# Fitting a nanobody to a STAS-like domain

An asparagine on one of the target's helices lies at the heart of this binding site, offering both an amide for hydrogen bonding and a small surface to pack against. The target is a STAS-like domain-containing protein from Limosilactobacillus, and the binder is a nanobody. Nothing here is measured: all structures and outcomes are computed predictions.

Target sequence: MKKIIVKDLIKSDSATSPEKAEPLYNALVESVNNEEKVSVDFSNLVTITTAFFNSSIGKLYSTYSADTLNKFIKLDGKTLTTLQFDKLKLVMQNAKSKLSENDIQEEID

Starting nanobody: QVQLVESGGGLVQAEGSLRLSCLVSGDFSNYGYIGWYRQAPGKQREFVARINRDGRLKYADSVRGRFTISKDNSKKTLYLQMGSLQPEDTAVYYCRLFGKGDYWGQGTQVTVSS

Predicted complex (target, then binder):
């Protein structure tokens, strides 16, 4: 199973912005399209924000089914603090169920 | 729901060319990729080529340099231009759209005679 170390991929210990999330999002899309299993290691990050999780993990639910994502992507929760893990869970629940931030912004405009 | 309909298959001589089409209907605004697979008699279905939603292409090594995948968004049609065809390219060719759903066409037969 291929392993992605987020700190190494984004070349920073601060996972804070949509721009920093893009390399992770793109790597995960490639793995899913290749039907290759991948694990994500969040070790040694000082900060991980909801914006980062939304733009890397949450965004995948607009393109793929939850079943497909669960088949190919393992998020290594033991590499997250409890607070970070709770942030990730909320992002995933929100992405699965309904509206994204982008949909809300487009309707307001 | 998405439907895929392949066409353009047939009998062709070795070293010949053929162009396959796949007409896509239904709601497919978000997807991971659209592409081609093939299955020869008695063999497993194999990947041929794909276009990711972001436009990136991938080809199986066995067809690289001989086949070209493309699409026309206005016609909702995926194409496979096949050149330098050999008898081992004989197969049923399937169009696939992969993403939230996993959709396959019924296939079109390509037969390459020696």
């Amino acid at each position: 199973m291929k392993k992605i170390i987020v700190k190494d991929l984004i070349k920073s210990d601060s996972a804070t912005s949509p721009e920093k999330a893009e390399p992770l999002y793109n790597a995960l899309v490639e793995s899913v399209n290749n039907e290759e299993k991948v694990s994500v290691d969040f070790s040694n990050l000082v900060t991980i924000t909801t914006a980062f999780f939304n733009s890397s993990i949450g965004k995948l639910y607009s393109t793929y089914s939850a079943d497909t994502l669960n088949k190919f992507i393992k998020l290594d929760g033991k590499t997250l603090t409890t607070l970070q893990f709770d942030k990730l869970k909320l992002v995933m629940q929100n992405a699965k169920s309904k509206l994204s931030e982008n949909d809300i912004q487009e309707e307001i405009d | 729901q998405v439907q895929l309909v392949e066409s353009g298959g047939g009998l062709v001589q070795a070293e010949g060319s053929l162009r396959l089409s796949c007409l896509v209907s239904g709601d497919f605004s978000n997807y991971g990729y659209i592409g081609w697979y093939r299955q020869a008699p008695g063999k497993q279905r194999e990947f041929v080529a794909r276009i990711n939603r972001d436009g990136r292409l991938k080809y199986a090594d066995s067809v690289r340099g001989r086949f070209t995948i493309s699409k026309d968004n206005s016609k909702k049609t995926l194409y496979l231009q096949m050149g330098s065809l050999q008898p081992e390219d004989t197969a049923v060719y399937y169009c696939r759209l992969f993403g939230k759903g996993d959709y396959w066409g019924q296939g079109t037969q390509v037969t390459v005679s020696s």

Numbering runs sequentially along each chain and follows no antibody scheme. The asparagine is target N33, which initially meets binder G32, Y33, R50 and N52. Nearby, target E30 forms salt bridges with binder R50 and R56, and target E35 with binder R96. The nanobody's CDR3 loop also lies against target V32, S62 to Y64, and T68.

Every mutation is in the binder. Each mutant is built on and compared with the reference, the best design so far.

## 1. CDR1, position 33

The predicted consequence of Y to F at position 33 is strengthened binding. Both rings pack against target N33, so the contacts do not explain the gain. The tyrosine hydroxyl may be costly to shield from water without a partner. This mutant becomes the reference.

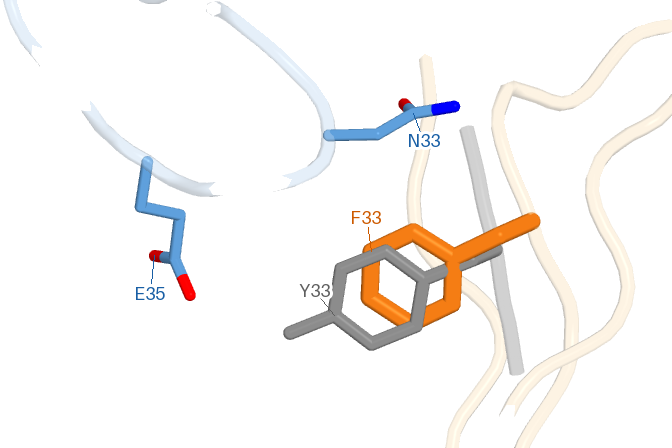
Y to F at position 33 near target N33 and E35, with the old side chain gray, the new one orange and target residues blue. Here and below, any dashes link polar atoms that lie close in one sampled model; only those that persist from model to model count as bonds in the text.

## 2. CDR2, position 58

Carrying K to R at position 58, the modelled complex appears about as stable as the reference. The lysine's hydrogen bond to target N34 gives way to a salt bridge with target E30, which also gains a hydrogen bond from binder N52. The exchange seems even, and K58 stays.

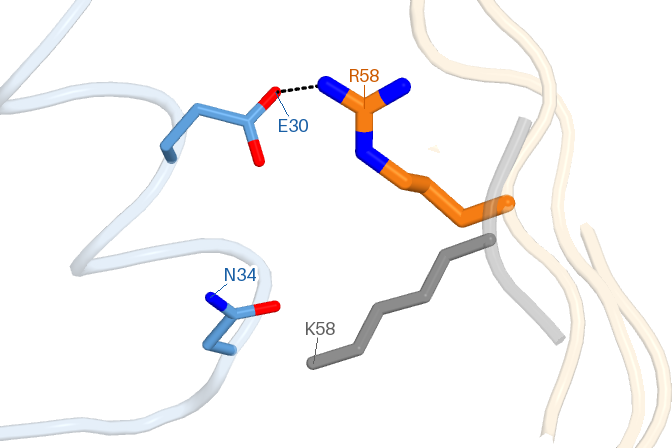
K to R at position 58, with target E30 and N34.

## 3. CDR3, position 98

If F to Y at position 98 is made, binding is likely to be far poorer. The phenylalanine nestles against target V32, Y64 and T68, whereas the mutant cannot be placed reliably. This largely nonpolar patch probably has no room or partner for a hydroxyl.

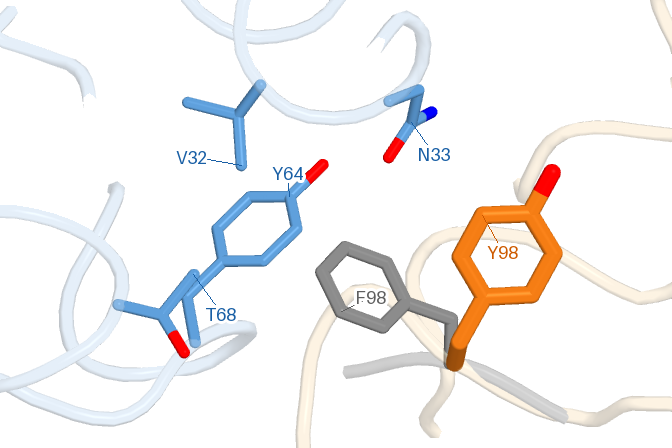
F to Y at position 98, laid onto the reference pose beside target V32, N33, Y64 and T68.

## 4. CDR2 and CDR3, positions 56 and 99

Together, R to Y at position 56 and G to L at position 99 greatly weaken predicted binding. In the reference, R56 only grazes target N26, and G99 skims target T63 to S65 and T68. No convincing complex emerges, and this mutant alone cannot show which mutation is responsible.

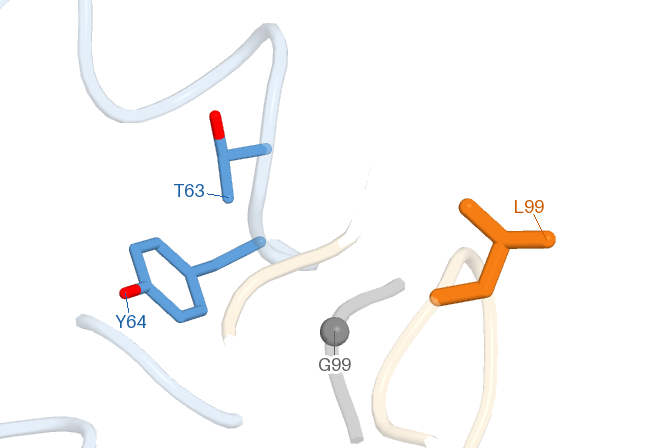
G to L at position 99, laid onto the reference pose beside target T63 and Y64.

## 5. CDR1 and CDR3, positions 31 and 96

With Y to L at position 31 and R to Y at position 96, the predicted complex appears far less stable than the reference, and its arrangement is uncertain. Y31 merely brushes target T63, while R96 pairs with target E35. Losing that salt bridge is a plausible cause, though the mutations are not separated.

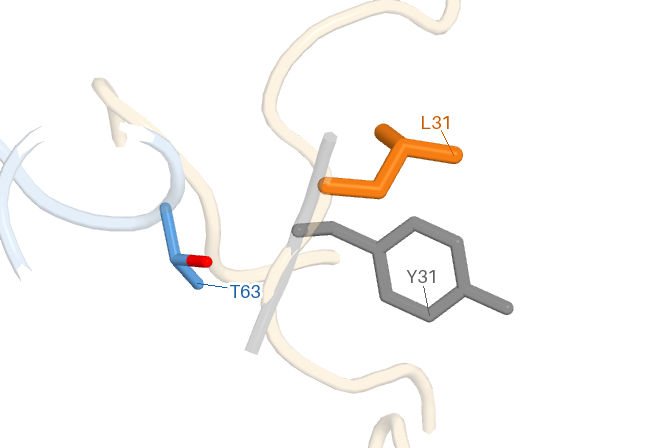
Y to L at position 31, laid onto the reference pose beside target T63.

## 6. CDR3, position 99

If G to L at position 99 is made alone, binding is likely to be far poorer. Again no dependable pose results, so this mutation suffices to account for mutant 4. Glycine's light contact with the target's T63 to S65 stretch probably reflects a gap too narrow for leucine.

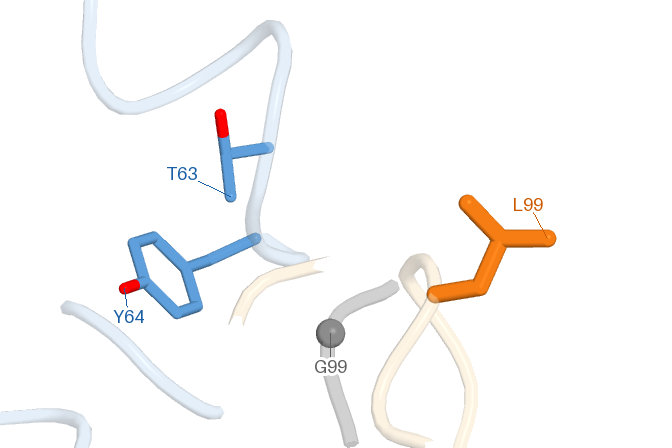
G to L at position 99 alone, laid onto the reference pose beside target T63 and Y64.

## 7. CDR3, position 100

The expected consequence of K to Y at position 100 is weakened binding. The main-chain hydrogen bond with target T63 survives, but packing shifts from target S62 and Y64 to Y64 and S65. A flexible lysine may follow this surface better than a rigid ring.

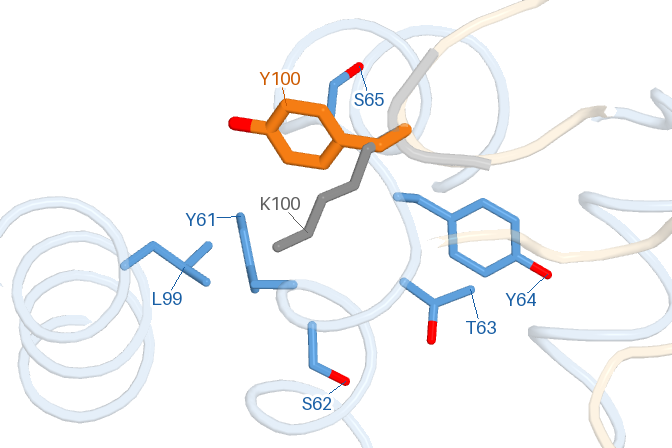
K to Y at position 100, with target Y61 to S65 and L99.

## 8. CDR2 and CDR3, positions 50 and 96

Carrying R to Q at position 50 and R to K at position 96, the modelled complex appears far less stable than the reference. R50 engages target E30, N33 and N34, but glutamine keeps only the hydrogen bond to the N33 backbone. K96, though still positive, scarcely reaches target E35. Binder N52 also releases target N33, and binder K100 leaves target S62. Either mutation could contribute.

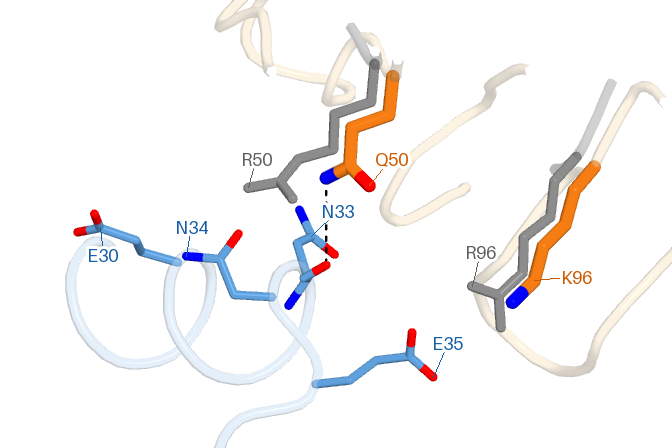
R to Q at position 50 and R to K at position 96, with target E30, N33, N34 and E35.

## 9. CDR3, position 96

If R to Q at position 96 is made, binding is likely to be far poorer. Neutral, shorter glutamine cannot reproduce the salt bridge with target E35, and the mutant finds no credible pose. Together with mutants 5 and 8, this suggests that both arginine's charge and its reach matter.

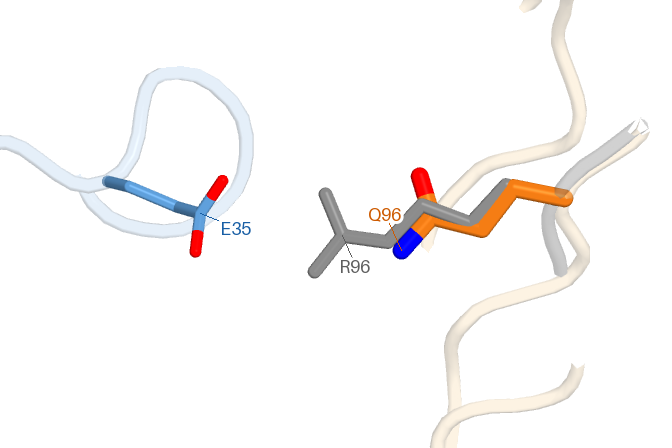
R to Q at position 96, laid onto the reference pose beside target E35.

## 10. CDR1, position 33

The predicted consequence of F to T at position 33 is greatly weakened binding, with no trustworthy placement on the target. Small, polar threonine probably cannot supply the surface that phenylalanine presents to target N33.

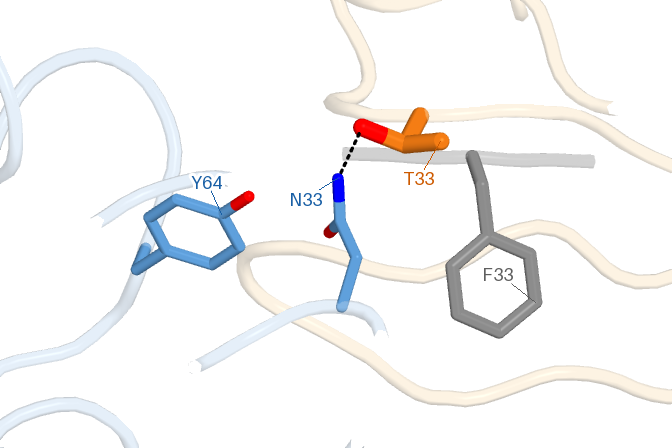
F to T at position 33, with target N33 and Y64.

## 11. CDR3, position 99

Carrying G to I at position 99, the predicted complex appears far less stable than the reference. Like leucine, isoleucine leaves the pose unresolved. Its branched side chain may crowd target T63 and Y64 or prevent a loop shape that glycine allows.

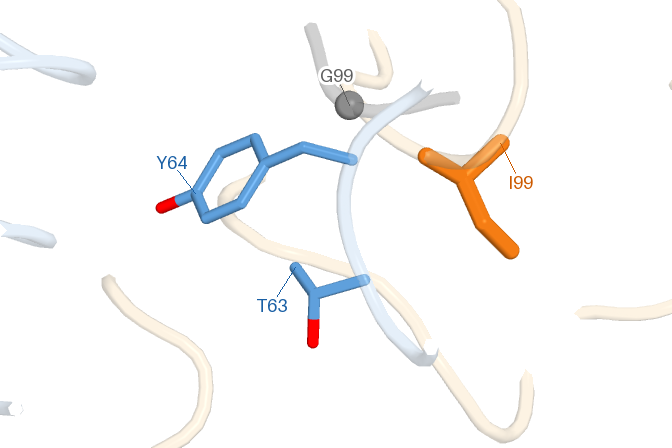
G to I at position 99, with target T63 and Y64.

## 12. CDR1, position 31

If Y to K at position 31 is made, binding is likely to be poorer. Both residues make only glancing contact with target T63, so the interface offers no explanation. The ring may help support CDR1 itself.

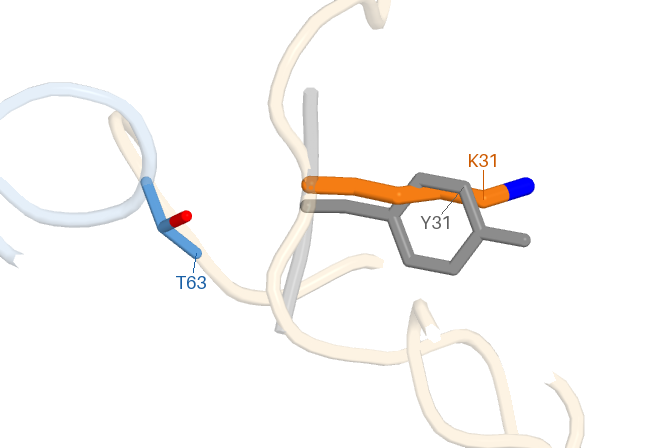
Y to K at position 31, with target T63.

## 13. CDR2, position 50

The expected consequence of R to N at position 50 is weakened binding. Arginine's contacts with target E30, N33 and N34 disappear, presumably because asparagine is too short and uncharged. A new hydrogen bond from binder N30 to target T63 does not make up the loss.

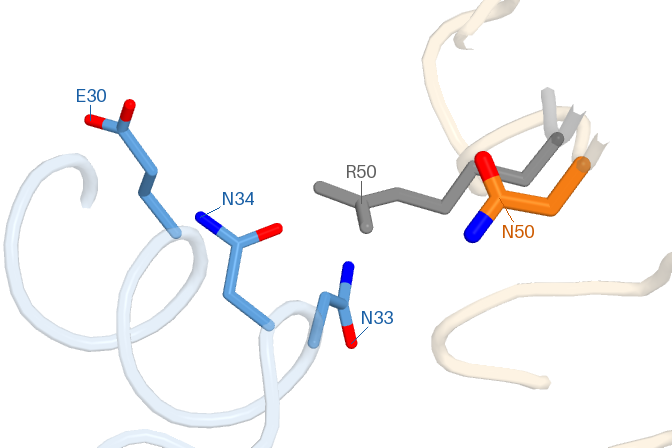
R to N at position 50, with target E30, N33 and N34.

## 14. CDR1 and CDR2, positions 33 and 58

Carrying F to W at position 33 and K to D at position 58, the modelled complex appears far less stable than the reference. Tryptophan packs against target N33 and hydrogen-bonds to its backbone, while aspartate gives up the lysine's bond to target N34. Binder G32 and N52 lose their bonds to target N33, and binder F98 leaves target Y64, although binder K100 gains a backbone bond to target S65. The larger ring may displace its neighbors, but its effect is not isolated.

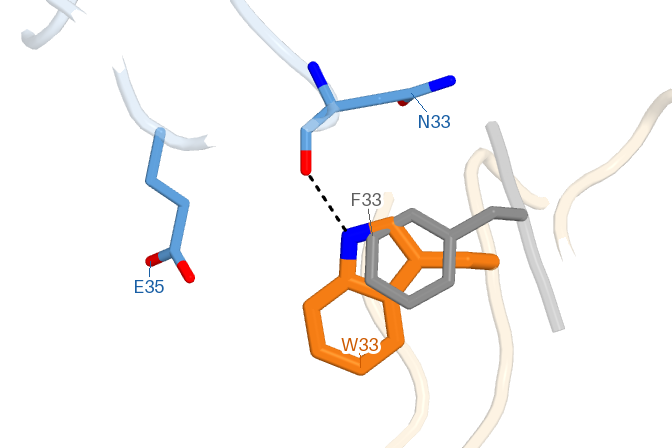
F to W at position 33, with target N33 and E35.

## 15. CDR1, position 33

If F to L at position 33 is made, binding is likely to be comparable. Leucine still packs against target N33, while binder N52 and K58 gain contacts with target E30, and binder R53 with target T63. Nonpolar bulk seems to matter more than aromaticity. The reference keeps F33.

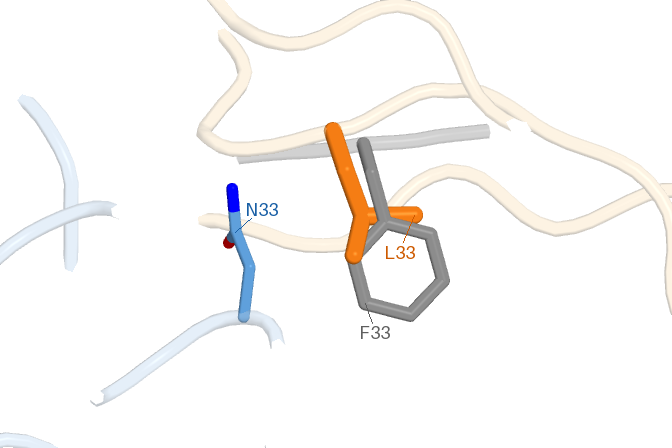
F to L at position 33, with target N33.

## 16. CDR1 and CDR2, positions 30 and 52

The predicted consequence of N to T at position 30 with N to L at position 52 is strengthened binding. Position 30 remains in light contact with target S62 and T63, and leucine gives up the asparagine's hydrogen bond to target N33. Binder G32 also loses its bond to N33, and binder R50 loses its packing there and its bond to target N34.

In exchange, binder R53 hydrogen-bonds to the target's S62 backbone, and the backbone of binder G99 bonds to target S65 and T68. The nanobody apparently settles toward this side of the site. Neither mutation can be credited alone, and both enter the new reference.

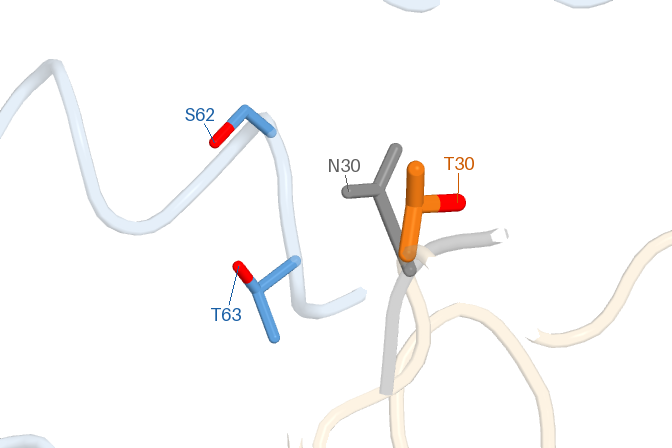
N to T at position 30, with target S62 and T63.

## 17. CDR2, position 53

Carrying R to L at position 53, the modelled complex appears far less stable than the reference. Arginine hydrogen-bonds to target T63 and the S62 backbone, whereas leucine can only rest against T63. This polar spot evidently favors a hydrogen-bond donor.

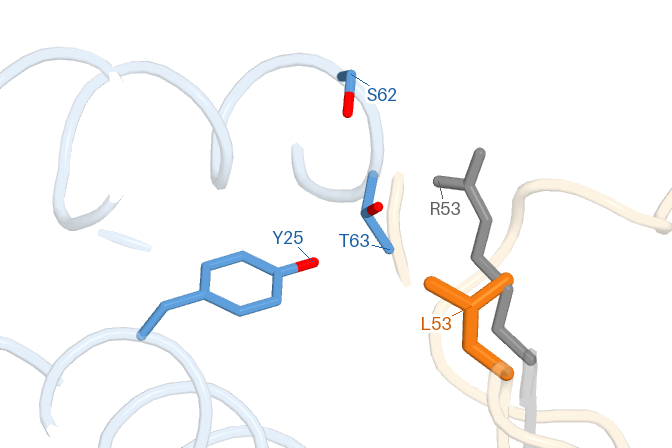
R to L at position 53, with target Y25, S62 and T63.

## 18. CDR2, position 58

If K to D at position 58 is made, binding is likely to be better. Neither residue holds a lasting target contact, but binder R50 regains its packing on target N33 and its hydrogen bonds to the N33 backbone and N34. Aspartate may help orient that arginine. The mutation is kept. It also occurs in mutant 14, where either W33 or the different background may explain the opposite outcome.

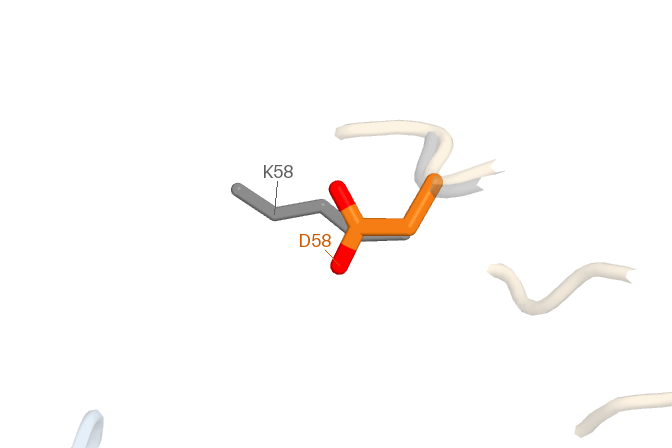
K to D at position 58, with no target residue near enough to be drawn.

## What the target favors

Mutant 18 is the best design overall, carrying T30, F33, L52 and D58. It is predicted to bind far better than the starting nanobody, and its interface is modelled with confidence.

Final nanobody: QVQLVESGGGLVQAEGSLRLSCLVSGDFSTYGFIGWYRQAPGKQREFVARILRDGRLDYADSVRGRFTISKDNSKKTLYLQMGSLQPEDTAVYYCRLFGKGDYWGQGTQVTVSS

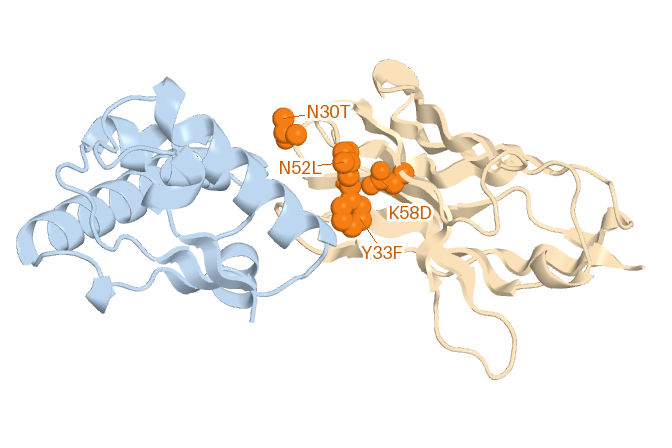
The final complex, with the target pale blue, the binder pale orange and side chains that differ from the start as orange spheres.

Around target N33 to E35, the predictions favor a sizable nonpolar side chain, F or L, at binder position 33, together with long arginines: R50 reaching target N33 and N34, and R96 pairing with target E35. Binder F98 covers target V32, E35, T68 and F72.

Along the rest of the site, they favor hydrogen bonding, much of it through the main chain. Binder R53 and K100 hold target S62 and T63, while binder G99 lets the loop approach target S65 and T68. Binder Y31, the T30 and L52 pair, and D58 in this background seem to help indirectly. Binder D102 sits near the like-charged target E35, a possible liability that remains untested.

The predictions argue against a hydroxyl on the ring at binder position 98, bulk at 99, a small polar residue at 33, tyrosine at 100, lysine at 31, and shorter or neutral replacements for the arginines at 50, 53 and 96.